Mutating a nanobody against a bacterial winged helix-turn-helix regulator

The target is a bacterial winged helix-turn-helix transcriptional regulator, or possibly one domain of it: MDINTKNKWGDKWGDKILSKSQIKVLAEIRNNPNITISQLAVVCNLGRTTIDRSISKLKEMGYIKRVGANKNGYWEIIK

The starting binder is a nanobody of 118 residues: EVQLVESGGGLVQAGGSLRLSCAASGSLSNSYSNRWYRQAPGKQRELVASISSSGKPGYVDSVKGRFTISRDNAENTLYLQMNSLKPEDTAVYYCWDERDFYGTEAYWGQGTQVTVSS

In silico complex, binder last:
Amino acid sequence: MDINTKNKWGDKWGDKILSKSQIKVLAEIRNNPNITISQLAVVCNLGRTTIDRSISKLKEMGYIKRVGANKNGYWEIIK
Amino acid sequence: EVQLVESGGGLVQAGGSLRLSCAASGSLSNSYSNRWYRQAPGKQRELVASISSSGKPGYVDSVKGRFTISRDNAENTLYLQMNSLKPEDTAVYYCWDERDFYGTEAYWGQGTQVTVSS
């Protein structure tokens, strides 16, 4: 991917930029913005560390952000 | 298209058991994943349990040790065995079938009511 694609970011187009784990985590968050990290591990069939890394990357790339406290907050879908 | 029909709900006293069934019109052996969700009055629908294509189950903390998800591919049926039921388990329970990894084709059942009295 070239420099111009770093700013692009729908999950259809983004799946070549994002790993399979990151794509699945993003899809689940889009379906349920209140989903917790524990719930993501269940539905994605992934370890907690992989979920944490996927979320970190999704936040870095501007797909999601955390609103409110870690325990009682939710995910805001940016793109 | 896959059609899903839940059954087995009803009224049960706290501490009791129910077994929910979800009959699928399509082959569950071709599913990427299956899940049970529930929705209590005035609340958002929430995940209860999942089972992967390889049969690996997962549970939310509130039901671990009490609920068991299973799938019988020969009968095209997803199950939820619910033991030690509590009033807070009262909800409409929905089965869910995800056909593909990306989640682009997924189907919901119509739901079955579970009511747990104290």
């Amino acid at each position: 991917m070239d420099i111009n694609t770093k700013n692009k970011w729908g999950d259809k187009w983004g799946d070549k930029i994002l790993s399979k784990s990151q794509i699945k985590v993003l899809a689940e968050i889009r379906n349920n913005p209140n989903i917790t990290i524990s719930q993501l591990a269940v539905v994605c069939n992934l370890g907690r560390t992989t979920i944490d890394r996927s979320i970190s990357k999704l936040k870095e790339m501007g797909y999601i952000k955390r609103v409110g406290a870690n325990k009682n907050g939710y995910w805001e879908i940016i793109k | 298209e896959v059609q899903l029909v839940e059954s087995g709900g009803g009224l049960v006293q706290a501490g009791g058991s129910l077994r929910l069934s979800c009959a699928a019109s399509g082959s569950l052996s071709n599913s990427y994943s299956n899940r049970w969700y529930r929705q209590a009055p005035g609340k958002q629908r929430e995940l209860v349990a999942s089972i992967s294509s390889s049969g690996k189950p997962g549970y939310v903390d509130s039901v671990k040790g009490r609920f068991t998800i299973s799938r019988d591919n020969a009968e095209n049926t997803l199950y939820l065995q619910m033991n030690s039921l509590k009033p807070e388990d009262t909800a409409v329970y929905y089965c869910w079938d995800e056909r593909d990894f990306y989640g682009t084709e997924a189907y919901w059942g119509q739901g079955t009511q579970v009511t747990v009295s104290s």

The site is mostly helical. In one part, the target's K20, K24 and E28 place opposite charges near the nonpolar I23, and these residues meet the binder's Y32 and R35 from CDR1 and E98, F101 and Y102 from CDR3. In the other, the target's Q39, V42, V43 and N45 meet the binder's framework residue L47 and its CDR2 residues S50 and K56. Numbering is sequential along each chain, rather than by an antibody scheme.

None of these binders has been made or assayed, and all structures and binding effects are predictions. Each step mutates the best design so far, called the template, and is compared with it.

Step 1 makes F101Y in CDR3, which performs about as well as the template in silico. Both rings lie against the target's K20 and K24, and both residues form a backbone hydrogen bond to K24. Tyrosine adds a hydrogen bond to the backbone of K20 without evident benefit, so F101 stays.

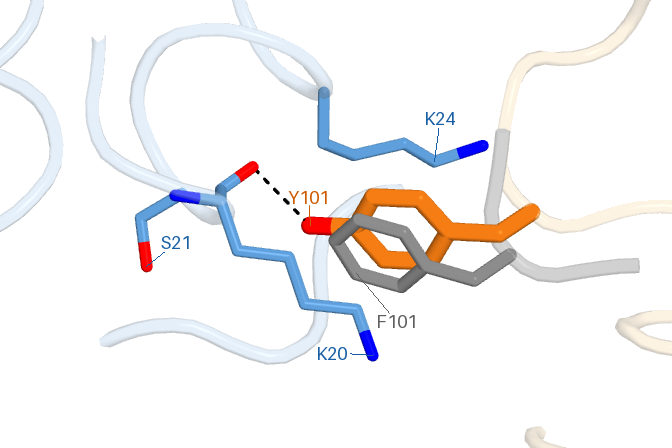
F101Y beside the target's K20, S21 and K24, with the old side chain in gray, the new one in orange and target residues in blue. Each close-up shows one of several predicted models, with close polar atoms joined by dashes; a bond that most other predictions lack is treated as absent in the text.

Step 2, R35K in CDR1, also matches the template. Arginine forms a salt bridge with the target's E28 and rests on V43, though it sits near the like charge of K24. Lysine keeps the V43 contact and hydrogen bonds to that residue's backbone. The pose shifts, and the binder's Y32 and S33 gain hydrogen bonds to the target's C44 backbone and N45, respectively. These may offset the lost salt bridge, but the template keeps R35.

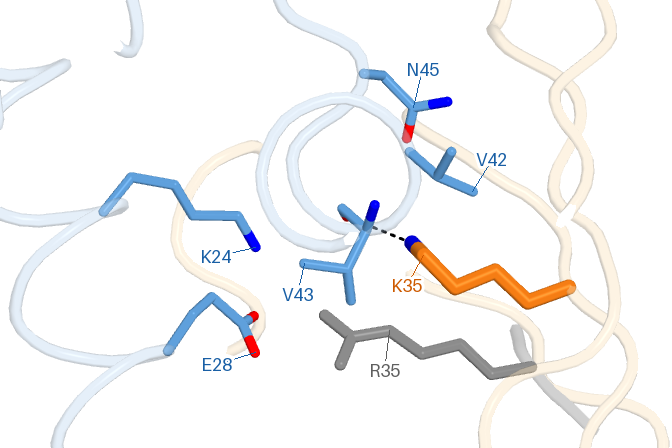
R35K with the target's K24, E28, V42, V43 and N45.

In step 3, R35M underperforms in silico. The variant cannot be placed reliably on the target, so its contacts are unknown. Methionine is long and flexible but neutral, which suggests that the positive charge shared by arginine and lysine matters near the target's E28. The mutation is dropped.

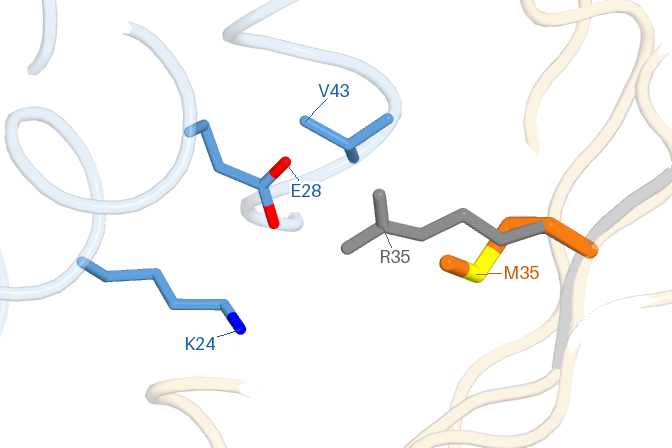
R35M laid onto the template's pose, with the target's K24, E28 and V43.

Step 4 combines S50F and S52Q in CDR2, and the pair underperforms. In the template, S50 hydrogen bonds to the backbone of the target's V42, while S52 only grazes N45. The variant has no dependable pose. Larger side chains may crowd this surface, although neither mutation can be blamed alone, and both serines stay.

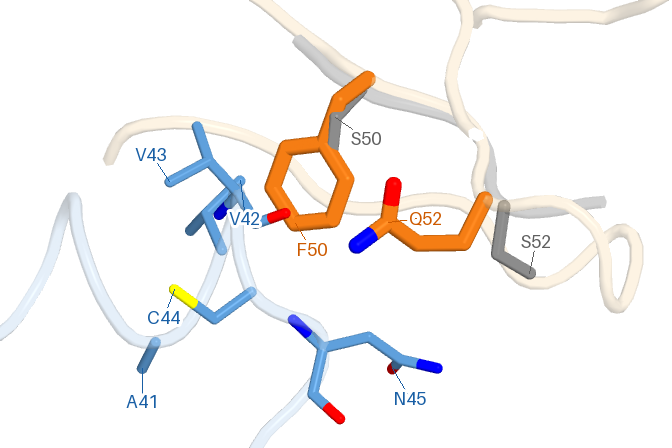
S50F and S52Q laid onto the template's pose, with the target's A41 through N45.

With R35Y in CDR1 and E98R in CDR3, step 5 underperforms the template. The original residues form complementary salt bridges, R35 to the target's E28 and E98 to its K24. The mutations remove the basis for both, and no clear binding mode replaces them. Their effects cannot be separated, and neither is kept.

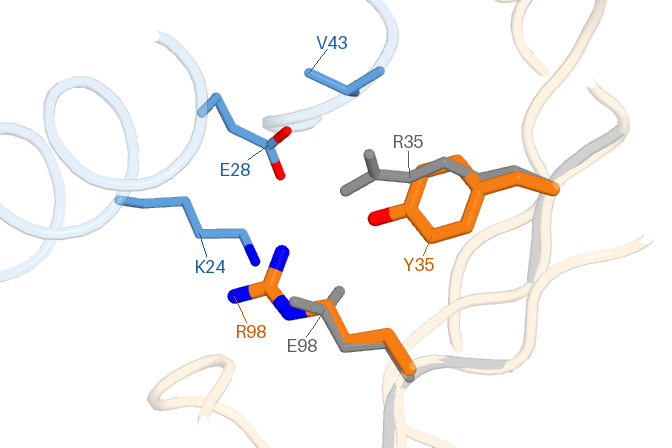
R35Y and E98R laid onto the template's pose, with the target's K24, E28 and V43.

Step 6 introduces G58Y in CDR2 and comes out about level in silico. Glycine scarcely reaches the target's V42, whereas tyrosine lies against it, with the binder in a different pose. The added nonpolar contact brings no net gain, so G58 remains.

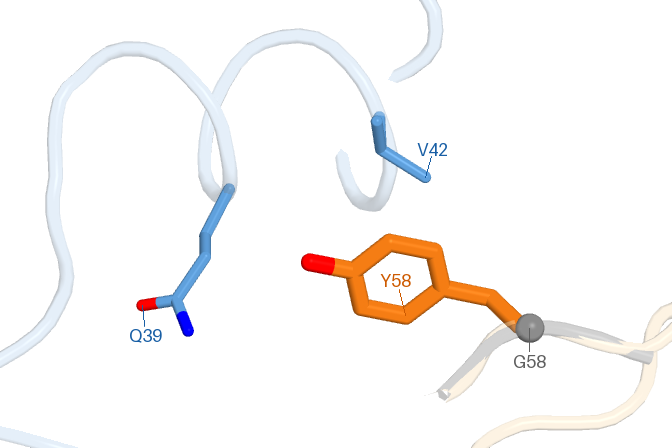
G58Y with the target's Q39 and V42, the old binder laid onto the new pose.

The CDR2 pair S50L and Y59M underperforms in step 7 and is discarded. Leucine lacks the hydroxyl that lets serine hydrogen bond near the target's V42, and Y59 has only a glancing contact there to lose. The new pose is uncertain. As in step 4, bulk at position 50 is a plausible cause, but it is not isolated.

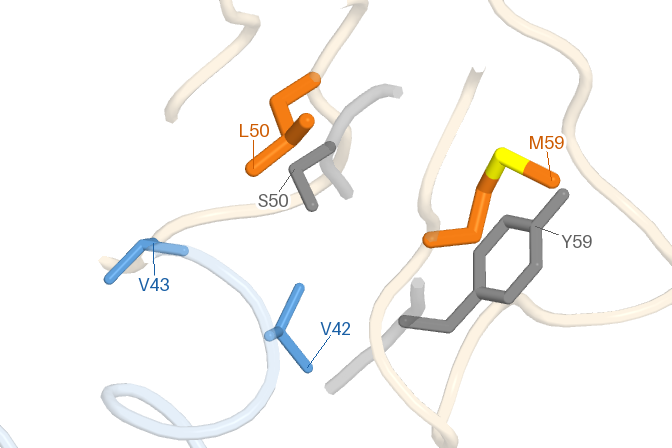
S50L and Y59M with the target's V42 and V43.

Step 8 pairs Y32F in CDR1 with Y102N in CDR3, leaving computed performance about unchanged. Phenylalanine leans on the target's K24 as tyrosine does, so the hydroxyl seems dispensable. Asparagine gives up the ring's contact with the target's I23 and only brushes I23 and A27. The template retains both tyrosines.

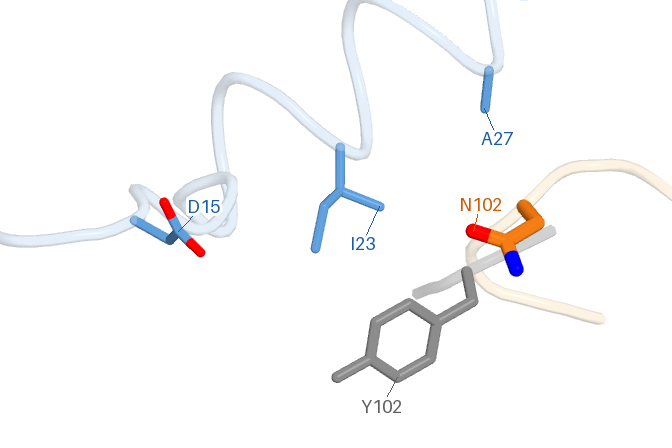
Y102N with the target's D15, I23 and A27.

In step 9, G58T underperforms in silico. The faint contact between glycine and the target's V42 gives way to an unresolved pose. Size alone cannot explain this, since the larger tyrosine is tolerated. Threonine branches close to the backbone and may suit the local conformation less well. G58 again stays.

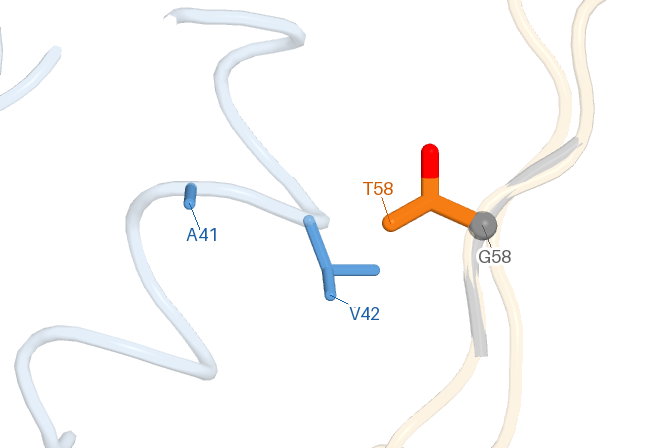
G58T laid onto the template's pose, with the target's A41 and V42.

Step 10 makes S50D, which underperforms by a wide margin and is set aside. No trustworthy pose emerges. Serine's hydrogen bond to the target's V42 backbone places it by two valines, where a carboxylate would probably shed water without finding a compensating charge.

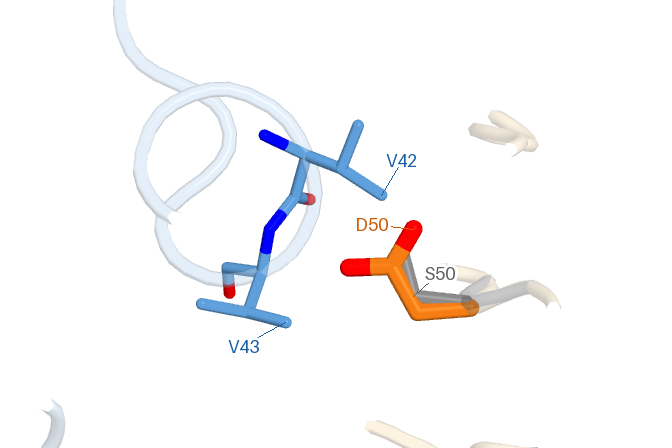
S50D laid onto the template's pose, with the target's V42 and V43.

Step 11 makes T104L in CDR3, which outperforms the template in silico. Leucine is larger and more hydrophobic than threonine, but neither holds a consistent contact with the target here, so the contacts do not explain the gain. T104L enters the template.

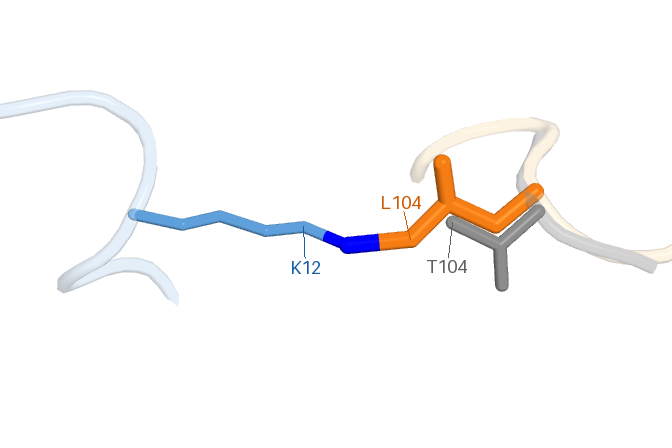
T104L with the target's K12, the old binder laid onto the new pose.

R35W and F101Q together, in step 12, greatly underperform the new template. Tryptophan cannot form arginine's salt bridge with the target's E28, and glutamine lacks the ring that now covers the target's K20, I23 and K24. With no reliable model of the complex, either loss or both could be responsible. Neither mutation is kept.

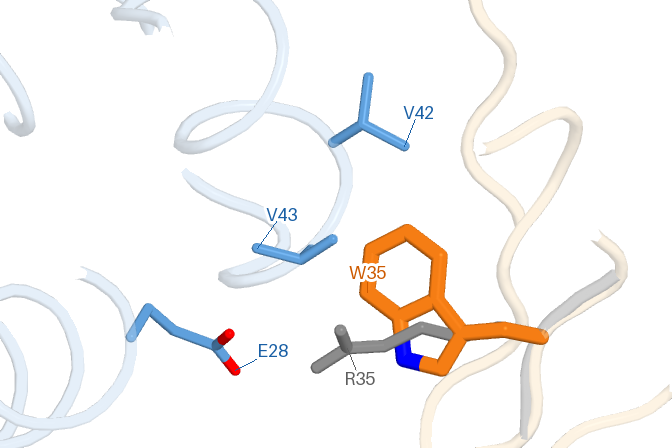
R35W laid onto the template's pose, with the target's E28, V42 and V43.

Step 13 combines R35E with L104K and also underperforms heavily, with no settled pose. Glutamate would face the target's E28 with a like charge where arginine forms a salt bridge. Lysine, meanwhile, replaces the leucine favored in step 11, so repulsion may be only part of the cause. The template stands.

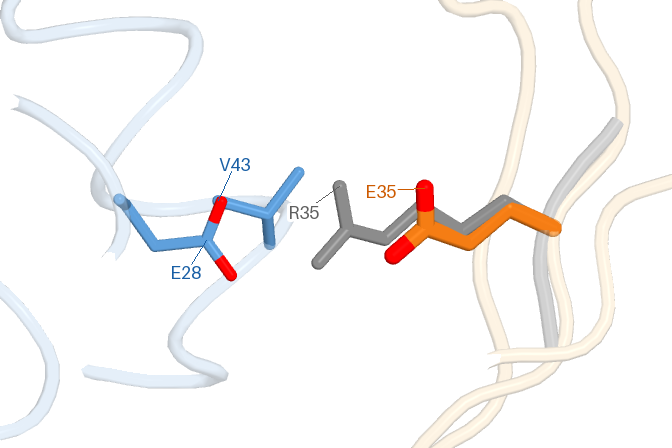
R35E laid onto the template's pose, with the target's E28 and V43.

In step 14, Y59H in CDR2 outperforms the template in silico. Histidine, like tyrosine, only skims the target's V42. The visible change is at the binder's S50, which loses its hydrogen bond to the V42 backbone and settles against V43. The benefit may therefore be indirect, and that hydrogen bond appears dispensable. Y59H is carried forward with T104L.

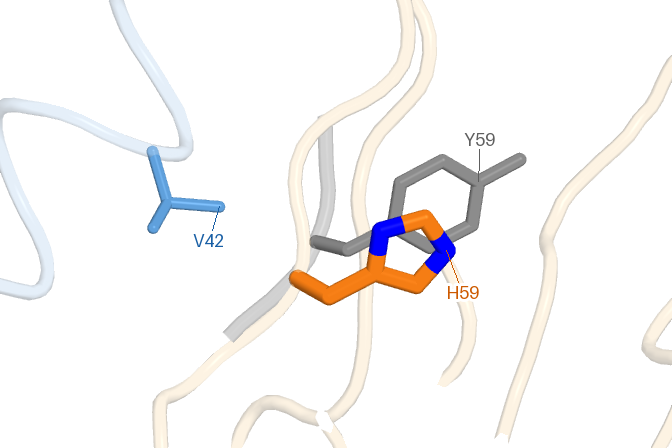
Y59H with the target's V42.

Step 15, Y32R in CDR1, underperforms sharply. Tyrosine lies along the target's K24, whereas the arginine variant has no well-defined placement. A positive charge beside that lysine is probably repelled, which fits the tolerance of neutral phenylalanine in step 8. Y32 is retained.

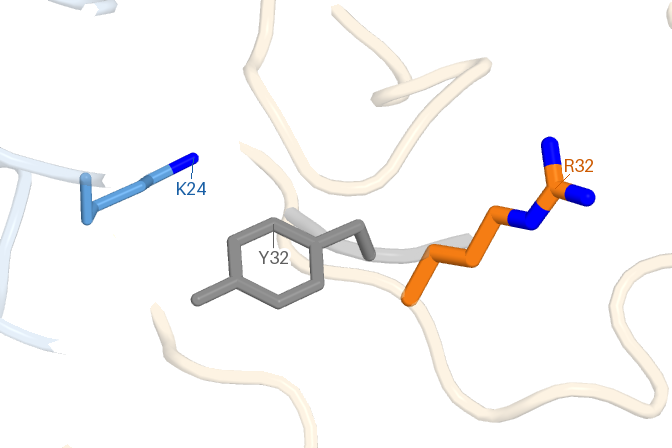
Y32R with the target's K24.

Step 16 joins S29A in CDR1 to E98Q in CDR3, and the pair outperforms the template in silico. Position 29 has no lasting target contact before or after. E98 forms a salt bridge with the target's K24 but also lies near the negative E28, which neutral glutamine just grazes. The binder's R35 is no longer close to K24, while Y32 loses its contact with that lysine and F101 its backbone hydrogen bond to it. Relief of like-charge repulsion may outweigh these losses, though a contribution from S29A cannot be excluded. Both mutations are kept.

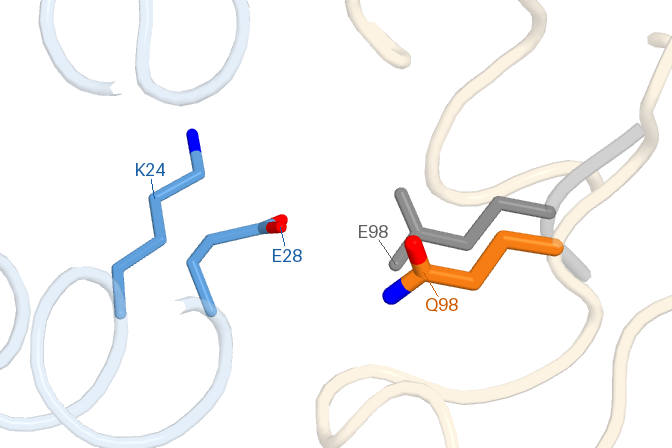
E98Q with the target's K24 and E28.

The best design overall carries S29A, Y59H, E98Q and T104L: EVQLVESGGGLVQAGGSLRLSCAASGSLANSYSNRWYRQAPGKQRELVASISSSGKPGHVDSVKGRFTISRDNAENTLYLQMNSLKPEDTAVYYCWDQRDFYGLEAYWGQGTQVTVSS

It far outperforms the starting nanobody in silico, although its interface is predicted with only moderate confidence.

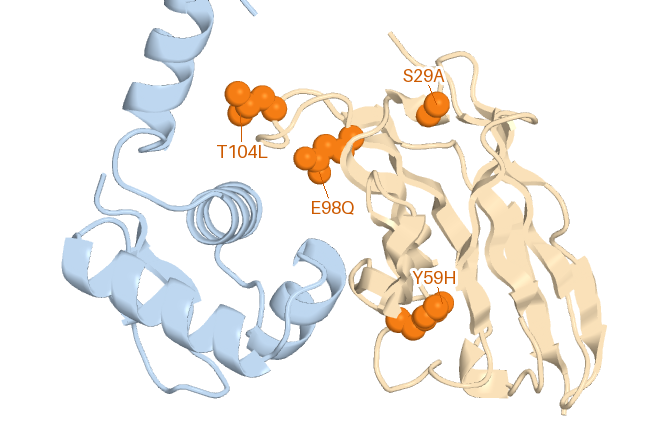
The final complex, with the target in pale blue, the binder in pale orange and the side chains changed by S29A, Y59H, E98Q and T104L as orange spheres.

Against this target, the predictions favor a positive side chain at binder position 35 amid largely nonpolar contacts. R35 pairs with the target's E28 and rests on V43, and lysine does about as well in a shifted pose. The binder's L47, never varied, covers the target's Q39, V42 and V43, while the small, neutral S50 fits against V43. An aromatic ring at position 101 suits the surface around the target's K20, I23 and K24.

In the final model, the binder's Y102 and L104 both lie against the target's W9 and W13, a suitable setting for hydrophobic side chains. Y102 also touches the target's I23, hydrogen bonds to D15 and bonds through its backbone to N31, although an earlier template tolerates its replacement. Histidine is favored at binder position 59, as is glutamine at 98 together with alanine at 29.

The predictions argue against removing or reversing the charge at position 35, and against arginine at 32, threonine at 58 and aspartate at 50. Bulky residues at 50 are also suspect, though they appear only alongside other mutations.